# Shaping a minibinder against a DUF188 protein

The target is the DUF188 domain-containing protein from Halonatronomonas betaini.

Target sequence: MKILVDGDGSPVIQITEKIAKEFSYKLIIFTNYAHQIESDYAKIKKLDIESQSVDMEIINRVEAGDIVITQDYGLAALVLGKGATVLNNSGNRYTEENIDNLLAKRHLYAKMRRANKRHPTHSKRTPEEDKNFKKCLIRLLEGRD

Starting binder: QKLLRQYKYFKRLYKRLEKQYRRVRRRPSSGNKKRRQKELFAMKKMLKFLKKAMKKIKKELAQ

This is the structural model for those sequences.
């Protein structure tokens, strides 16, 4: 049982690492950007942007009972189908029910990529979002004990 | 069984994504052509994944 993080543009890497370390859970962070993340605890999977995708690497490694942290609705929909729990960067869970509603409104990949480089998600993050994410991740890990 | 529920869930995703793929492919590109081609390629990869996953589940159900 492990925690898998979509690490590209994620504002919750440090929060997730601290919590995973406290609970002694395996943490794997997938990223296309080789030099942006340093960790003495997490396994960093540095992916070749030309031949590997974060989505496919997570999908191929995820198992039932794993926790996946991502903002990507398409990835969330697929890993939910494999029995994973999915948490976004605001600490909200995706479920098969709410993902169906989100996908019915738009394309599977409509929100997968921000329309442009002008939407760095972590630059507008509030302390309340950090607190909610911490609370929800801790609750998920405590409930597995 | 949980396998049958998983199969039906992936089948719904496949049908939805296939419809989206056809719509995006039909539209004349008025914006960034490279972004549109990347989007279509990503959709195609996901369709292939879903087809392979459904085939694997069907094989497991037959056991």
């Amino acid at each position: 049982m492990k925690i898998l993080v979509d690490g590209d543009g994620s504002p919750v890497i440090q929060i997730t690492e601290k919590i995973a370390k406290e609970f002694s859970y395996k943490l794997i962070i997938f990223t296309n950007y080789a030099h942006q993340i340093e960790s003495d605890y997490a396994k960093i999977k540095k992916l070749d942007i030309e031949s590997q995708s974060v989505d496919m690497e997570i999908i191929n490694r995820v198992e039932a009972g794993d926790i996946v942290i991502t903002q990507d609705y398409g990835l969330a929909a697929l890993v939910l189908g494999k029995g994973a729990t999915v948490l976004n960067n605001s600490g909200n869970r995706y479920t098969e029910e709410n993902i169906d509603n989100l996908l019915a409104k738009r394309h599977l990949y409509a929100k997968m990529r921000r329309a442009n480089k002008r939407h760095p998600t972590h630059s507008k993050r509030t302390p309340e979002e950090d607190k909610n994410f911490k609370k929800c991740l801790i609750r998920l890990l405590e409930g597995r004990d | 069984q949980k396998l049958l529920r998983q199969y039906k869930y992936f089948k719904r995703l496949y049908k939805r994504l296939e419809k989206q793929y056809r719509r995006v492919r039909r539209r004349p590109s008025s914006g960034n052509k490279k972004r549109r081609q990347k989007e279509l390629f990503a959709m195609k990869k996901m369709l292939k994944f879903l087809k392979k996953a459904m085939k694997k589940i069907k094989k497991e159900l037959a056991q």

All structures and binding effects here are computed rather than measured, and they could be mistaken.

## Around the target's A77, D100 and M56

We begin with R16L/M43L/K45R. The binder's R16 forms a salt bridge and a backbone hydrogen bond with the target's D100 and leans on L103. M43 has no regular partner, and K45 only grazes the target's S53 and M56.

The combination is predicted to enhance affinity and becomes the parent sequence. L16 rests against D100 and L103, while L43 stays unengaged. R45 hydrogen-bonds to S53, pairs with the target's D55 and lies along M56. Arginine's longer reach may outweigh the lost salt bridge and two contacts that fade elsewhere, though no single change can claim the gain.

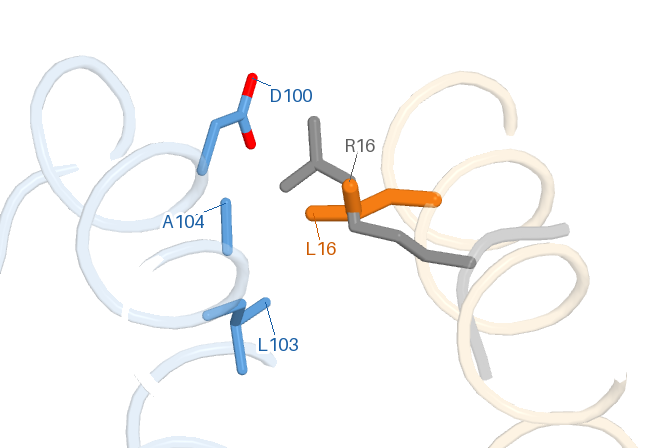
R16L beside D100, L103 and A104, with the old side chain gray, the new one orange and target residues blue. In every panel, a dashed line is a polar contact in that particular model; only those that persist from model to model count as bonds in the text.

Next comes R12N/L13A/R45M. The binder's R12 pairs with the target's D100, L13 sits against A77, and R45 holds S53, D55 and M56.

The variant loses a great deal of predicted affinity, and no reliable complex emerges. Removing two salt bridges while shrinking a hydrophobic side chain offers several possible causes.

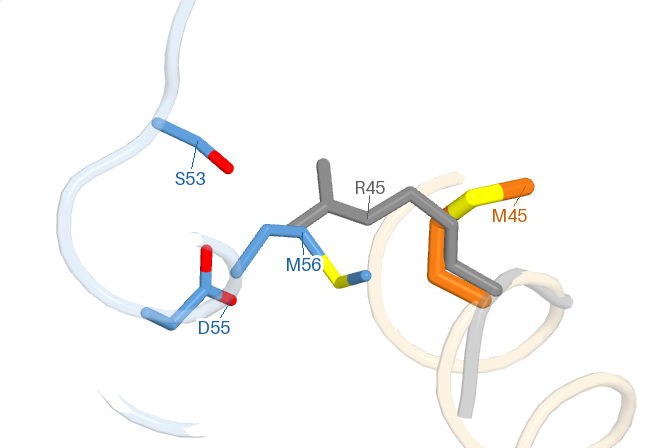
R45M placed in the parent's pose, near the target's S53, D55 and M56.

L13F/R23K/F49Y alters the binder's L13, next to the target's A77, along with R23, which touches H107, and F49, which covers I59 and L78.

My guess from the prediction is that this greatly weakens binding. The pose is too uncertain to read. Phenylalanine could crowd A77, or tyrosine's hydroxyl could sit poorly on a greasy patch.

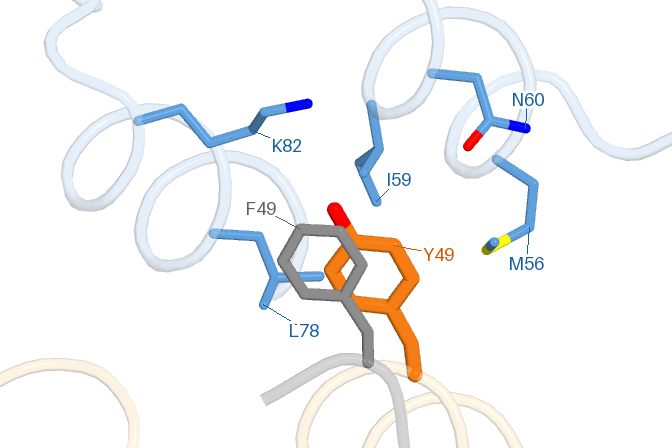
F49Y with the target's M56, I59, N60, L78 and K82.

L13R changes only the first-helix leucine that meets the target's A77.

Model output: severely impaired binding, with no dependable pose. This time position 13 is responsible. The likely problem is putting a long, charged side chain into a snug, nonpolar spot.

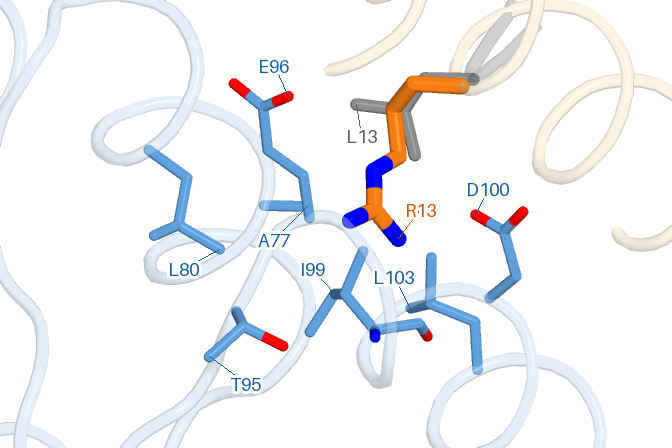
L13R placed in the parent's pose, among the target's A77, L80, T95, E96, I99, D100 and L103.

## The second helix and the target's L78

L50V shortens a binder leucine that rests on the target's L78.

In the modelled complex, the change is roughly affinity-neutral, and the parent sequence stays. Valine hardly reaches L78, which suggests that this particular contact contributes little.

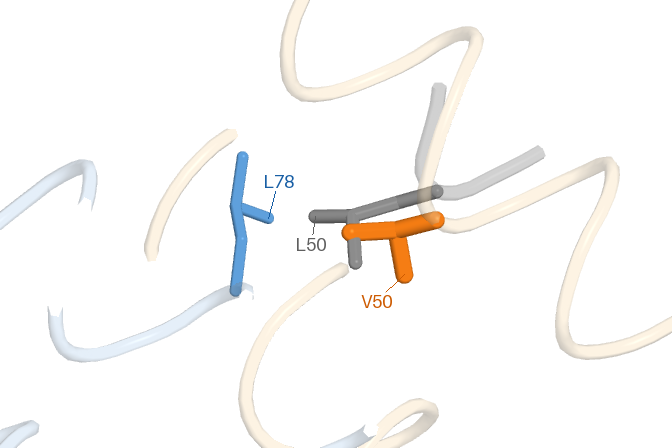
L50V next to the target's L78.

One helical turn away, M46H replaces a methionine lying against the target's G74 and L78.

The variant gains predicted affinity and becomes the parent sequence. H46 keeps both contacts and adds a hydrogen bond to the target's D55, while the binder's F49 picks up K82. Histidine probably suits this boundary between nonpolar and acidic surface because its ring can both pack and donate a hydrogen bond.

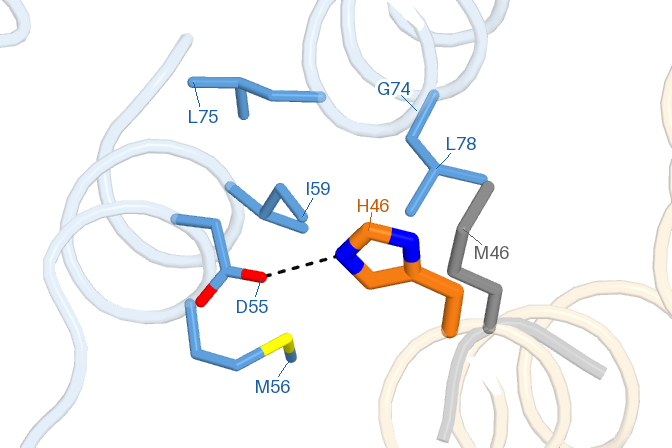
M46H among the target's D55, M56, I59, G74, L75 and L78.

E18L/R45K/H46F changes the binder's E18, which has no lasting target contact, together with R45 and H46, which both bond to the target's D55.

I expect from the model that this weakens binding. L18 remains unengaged, and K45 reproduces arginine's contacts. F46 spreads across the target's D55, M56, I59, G74 and L78 but cannot make the hydrogen bond. That loss is a plausible cause, though not an isolated one, and touching more surface does not make up the difference.

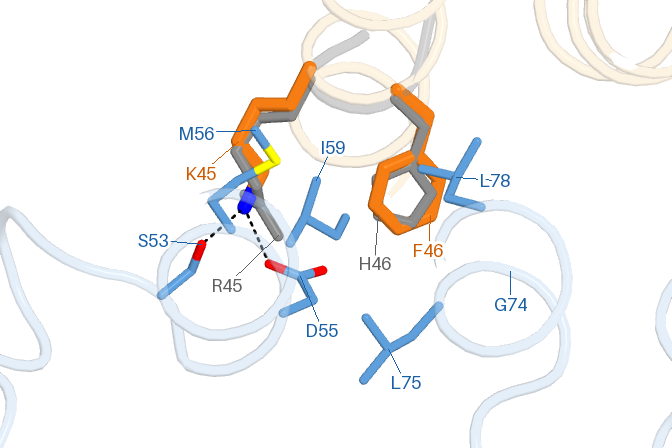
H46F and R45K with the target's S53, D55, M56, I59, G74, L75 and L78.

R5H/R23N/L50Y involves both binder helices. R5 forms a salt bridge with the target's E96, R23 touches H107, and L50 meets L78.

Model output: greatly impaired binding, without a trustworthy pose. Histidine is a short, mostly neutral substitute for arginine. Position 50 tolerates a smaller residue but might lack room for tyrosine.

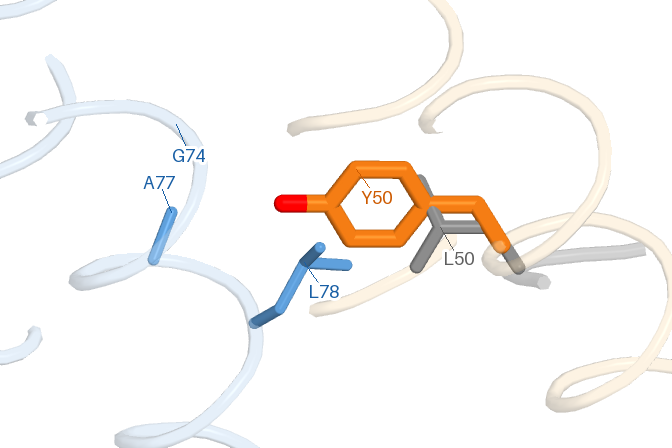
L50Y near the target's G74, A77 and L78.

## Toward the target's D72, L103 and H107

In L13I/R27M/A42K, the binder's L13 touches the target's A77, the loop residue R27 sits near the like-charged R114, and A42 has no consistent partner.

This set is computed to enhance affinity and becomes the parent sequence. I13 contacts both A77 and L103, and the binder's L17 also settles against L103. M27 only brushes R114, and K42 forms a salt bridge with the target's D72. Better packing, less repulsion and a new charge pair could each help.

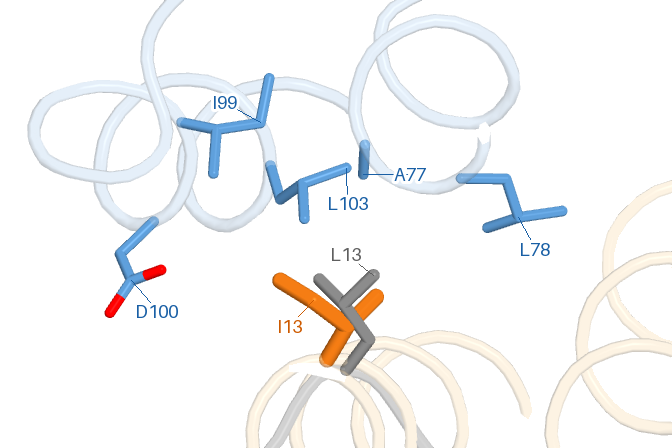
L13I among the target's A77, L78, I99, D100 and L103.

Now take Q20E/N32Q/F49L. The binder's Q20 hydrogen-bonds to the backbone of the target's L103, N32 is an unengaged loop residue, and F49 covers I59 and L78.

The variant loses predicted affinity. E20 and R23 both hydrogen-bond to the target's H107, and Q32 stays free. L49 keeps L78 but trades I59 for M56. Losing the backbone bond or the broad aromatic ring may cost more than the new bonds return.

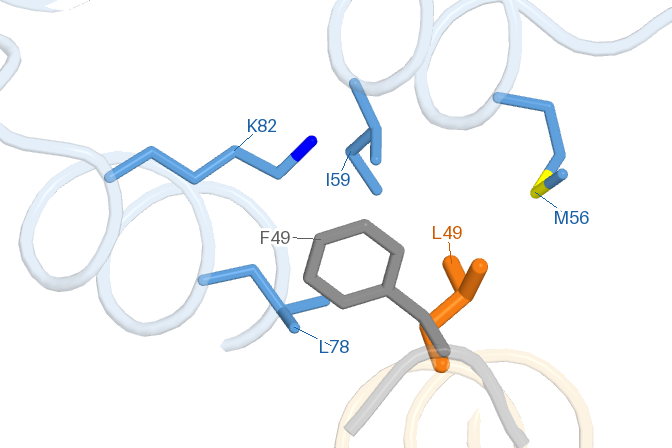
F49L with the target's M56, I59, L78 and K82.

Y9N/Q20F/E39Y changes three polar contacts. The binder's Y9 hydrogen-bonds to the backbone of the target's A77 and nestles among A77, L80, G81 and E96. Q20 bonds to the L103 backbone, and E39 pairs with R106.

My reading of the prediction is that binding weakens sharply, and the placement is unreliable. Asparagine is probably too short to stand in for tyrosine, while the other replacements give up a hydrogen-bonding group and a charge.

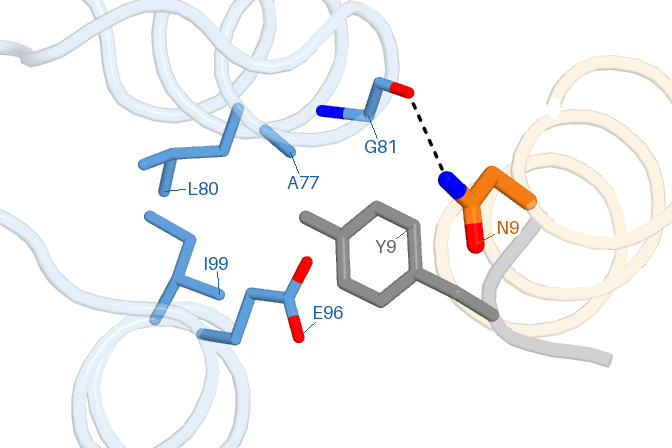
Y9N among the target's A77, L80, G81, E96 and I99.

R23D reverses the charge of a first-helix residue that, in the current parent, has no persistent target contact.

Model output: essentially unaltered binding, so the parent sequence stays. D23 touches and hydrogen-bonds to the target's H107. The binder's V24 and E39 also reach the target's R114, and M27 reaches K111. These additions bring no clear benefit, perhaps because exposed contacts compete with water.

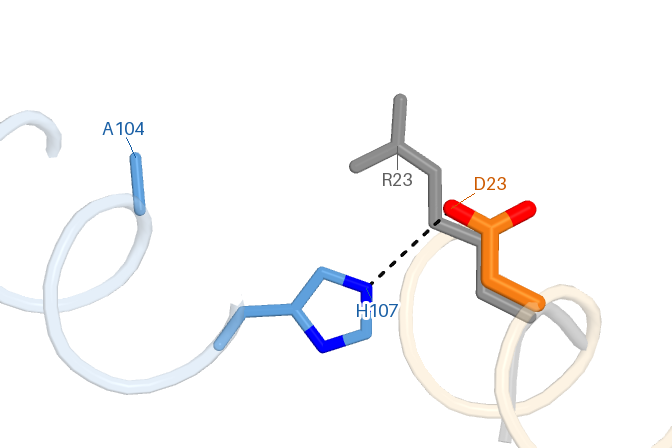
R23D beside the target's A104 and H107.

## The target's G81 and its acidic neighbors

F10A/K42F/R45Y replaces the binder's F10, which lies on the target's G81, along with K42 and R45, which pair with D72 and D55 respectively.

For the modelled complex, this strongly reduces affinity and leaves no credible pose. Aromatic rings cannot replace the two positive charges, and alanine probably leaves G81 uncovered.

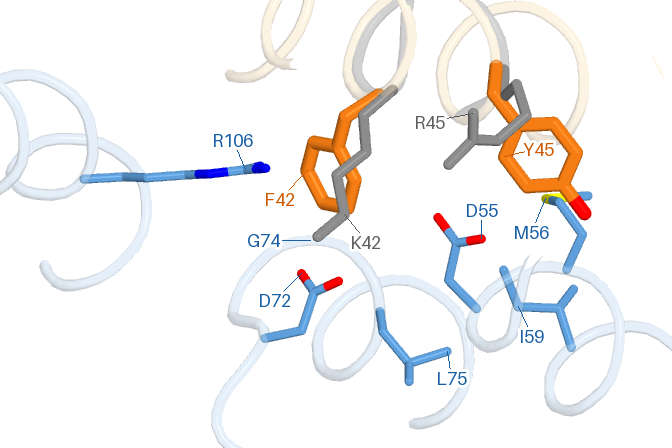
R45Y and K42F placed in the parent's pose, near the target's D55, M56, I59, D72, G74, L75 and R106.

F10L/R12K/K42Y revisits the binder's ring over the target's G81 and its salt bridges to D100 and D72.

The variant loses much of its predicted affinity. K12 keeps the D100 salt bridge and adds a hydrogen bond to the target's E96 backbone. Y42 touches D72 and R106 and hydrogen-bonds to D72, but the charge pair is gone. L10 scarcely meets G81. Positions 10 and 42 are the likelier sources of the loss.

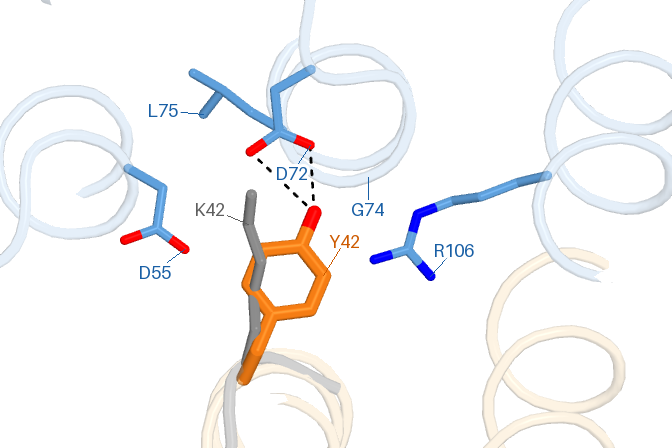
K42Y with the target's D55, D72, G74, L75 and R106.

F10L/R35V/L43I combines the same change over the target's G81 with changes at the binder's R35, near the like-charged R113, and the unengaged L43.

My guess, following the model, is that this weakens binding. None of the new residues holds a contact, and the binder's L17 slips off the target's L103, although R12 gains a bond to the E96 backbone. Any relief from repulsion is apparently outweighed. Glycine has no side chain, so a flat ring may cover G81 better than leucine can.

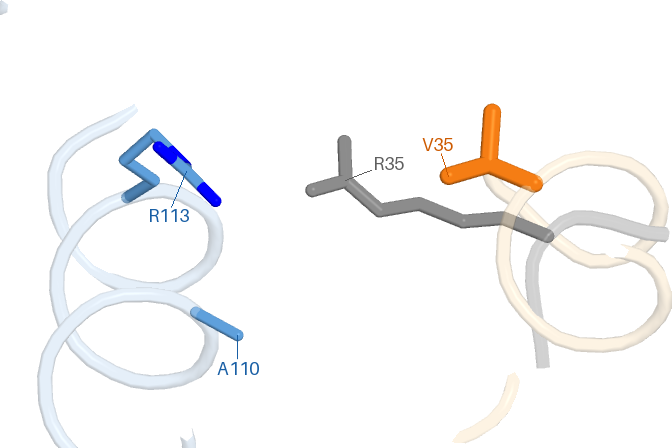
R35V near the target's A110 and R113.

F10N/I13A/R45K changes the binder's F10 over the target's G81, I13 against A77 and L103, and R45 at D55 and M56.

Model output: heavily impaired binding. N10 only skims G81, A13 loses its partners, and the binder's L17 leaves L103, while R12 again finds the E96 backbone. K45 merely grazes the target's S53. Since lysine kept its salt bridge in an earlier round, the smaller side chains at 10 and 13 may be loosening the whole interface.

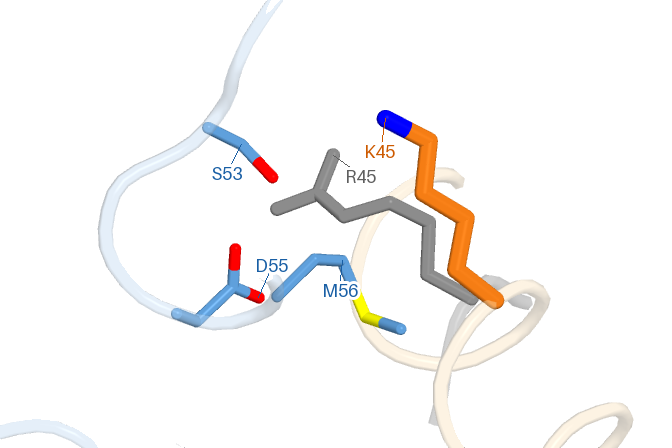
R45K with the target's S53, D55 and M56.

## What this target wants

The best design carries L13I/R16L/R27M/A42K/M43L/K45R/M46H. It is predicted to bind far better than the start, with a confidently modelled interface.

Final binder: QKLLRQYKYFKRIYKLLEKQYRRVRRMPSSGNKKRRQKELFKLKRHLKFLKKAMKKIKKELAQ

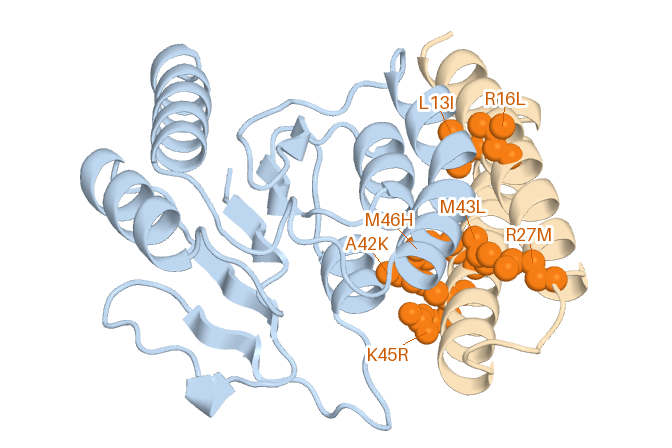
The whole final complex, with the target pale blue, the binder pale orange and side chains that differ from the start as orange spheres.

On the binder's first helix, the predictions favor a medium-sized hydrophobic residue at 13, with isoleucine joining L17 against the target's L103. They also favor keeping Y9 and F10 around the target's A77 and G81, and Q20 at the L103 backbone, though those positions were only changed in combination. R5 and R12 supply positive partners for the target's E96 and D100.

On the second helix, the favored arrangement sets K42 and R45 opposite the target's D72 and D55, and E39 opposite R106. Histidine at 46, packing while bonding to D55, is the one gain traced to a single change. F49 covers the target's I59 and L78. Position 50 accepts valine, and position 23 on the first helix accepts a charge reversal.

The predictions argue most directly against arginine at 13. With less certainty, they discourage shrinking the side chains at 9, 10 or 13, replacing the positive charges at 42 and 45 with neutral residues, and giving up the hydrogen bond at 46 for extra bulk.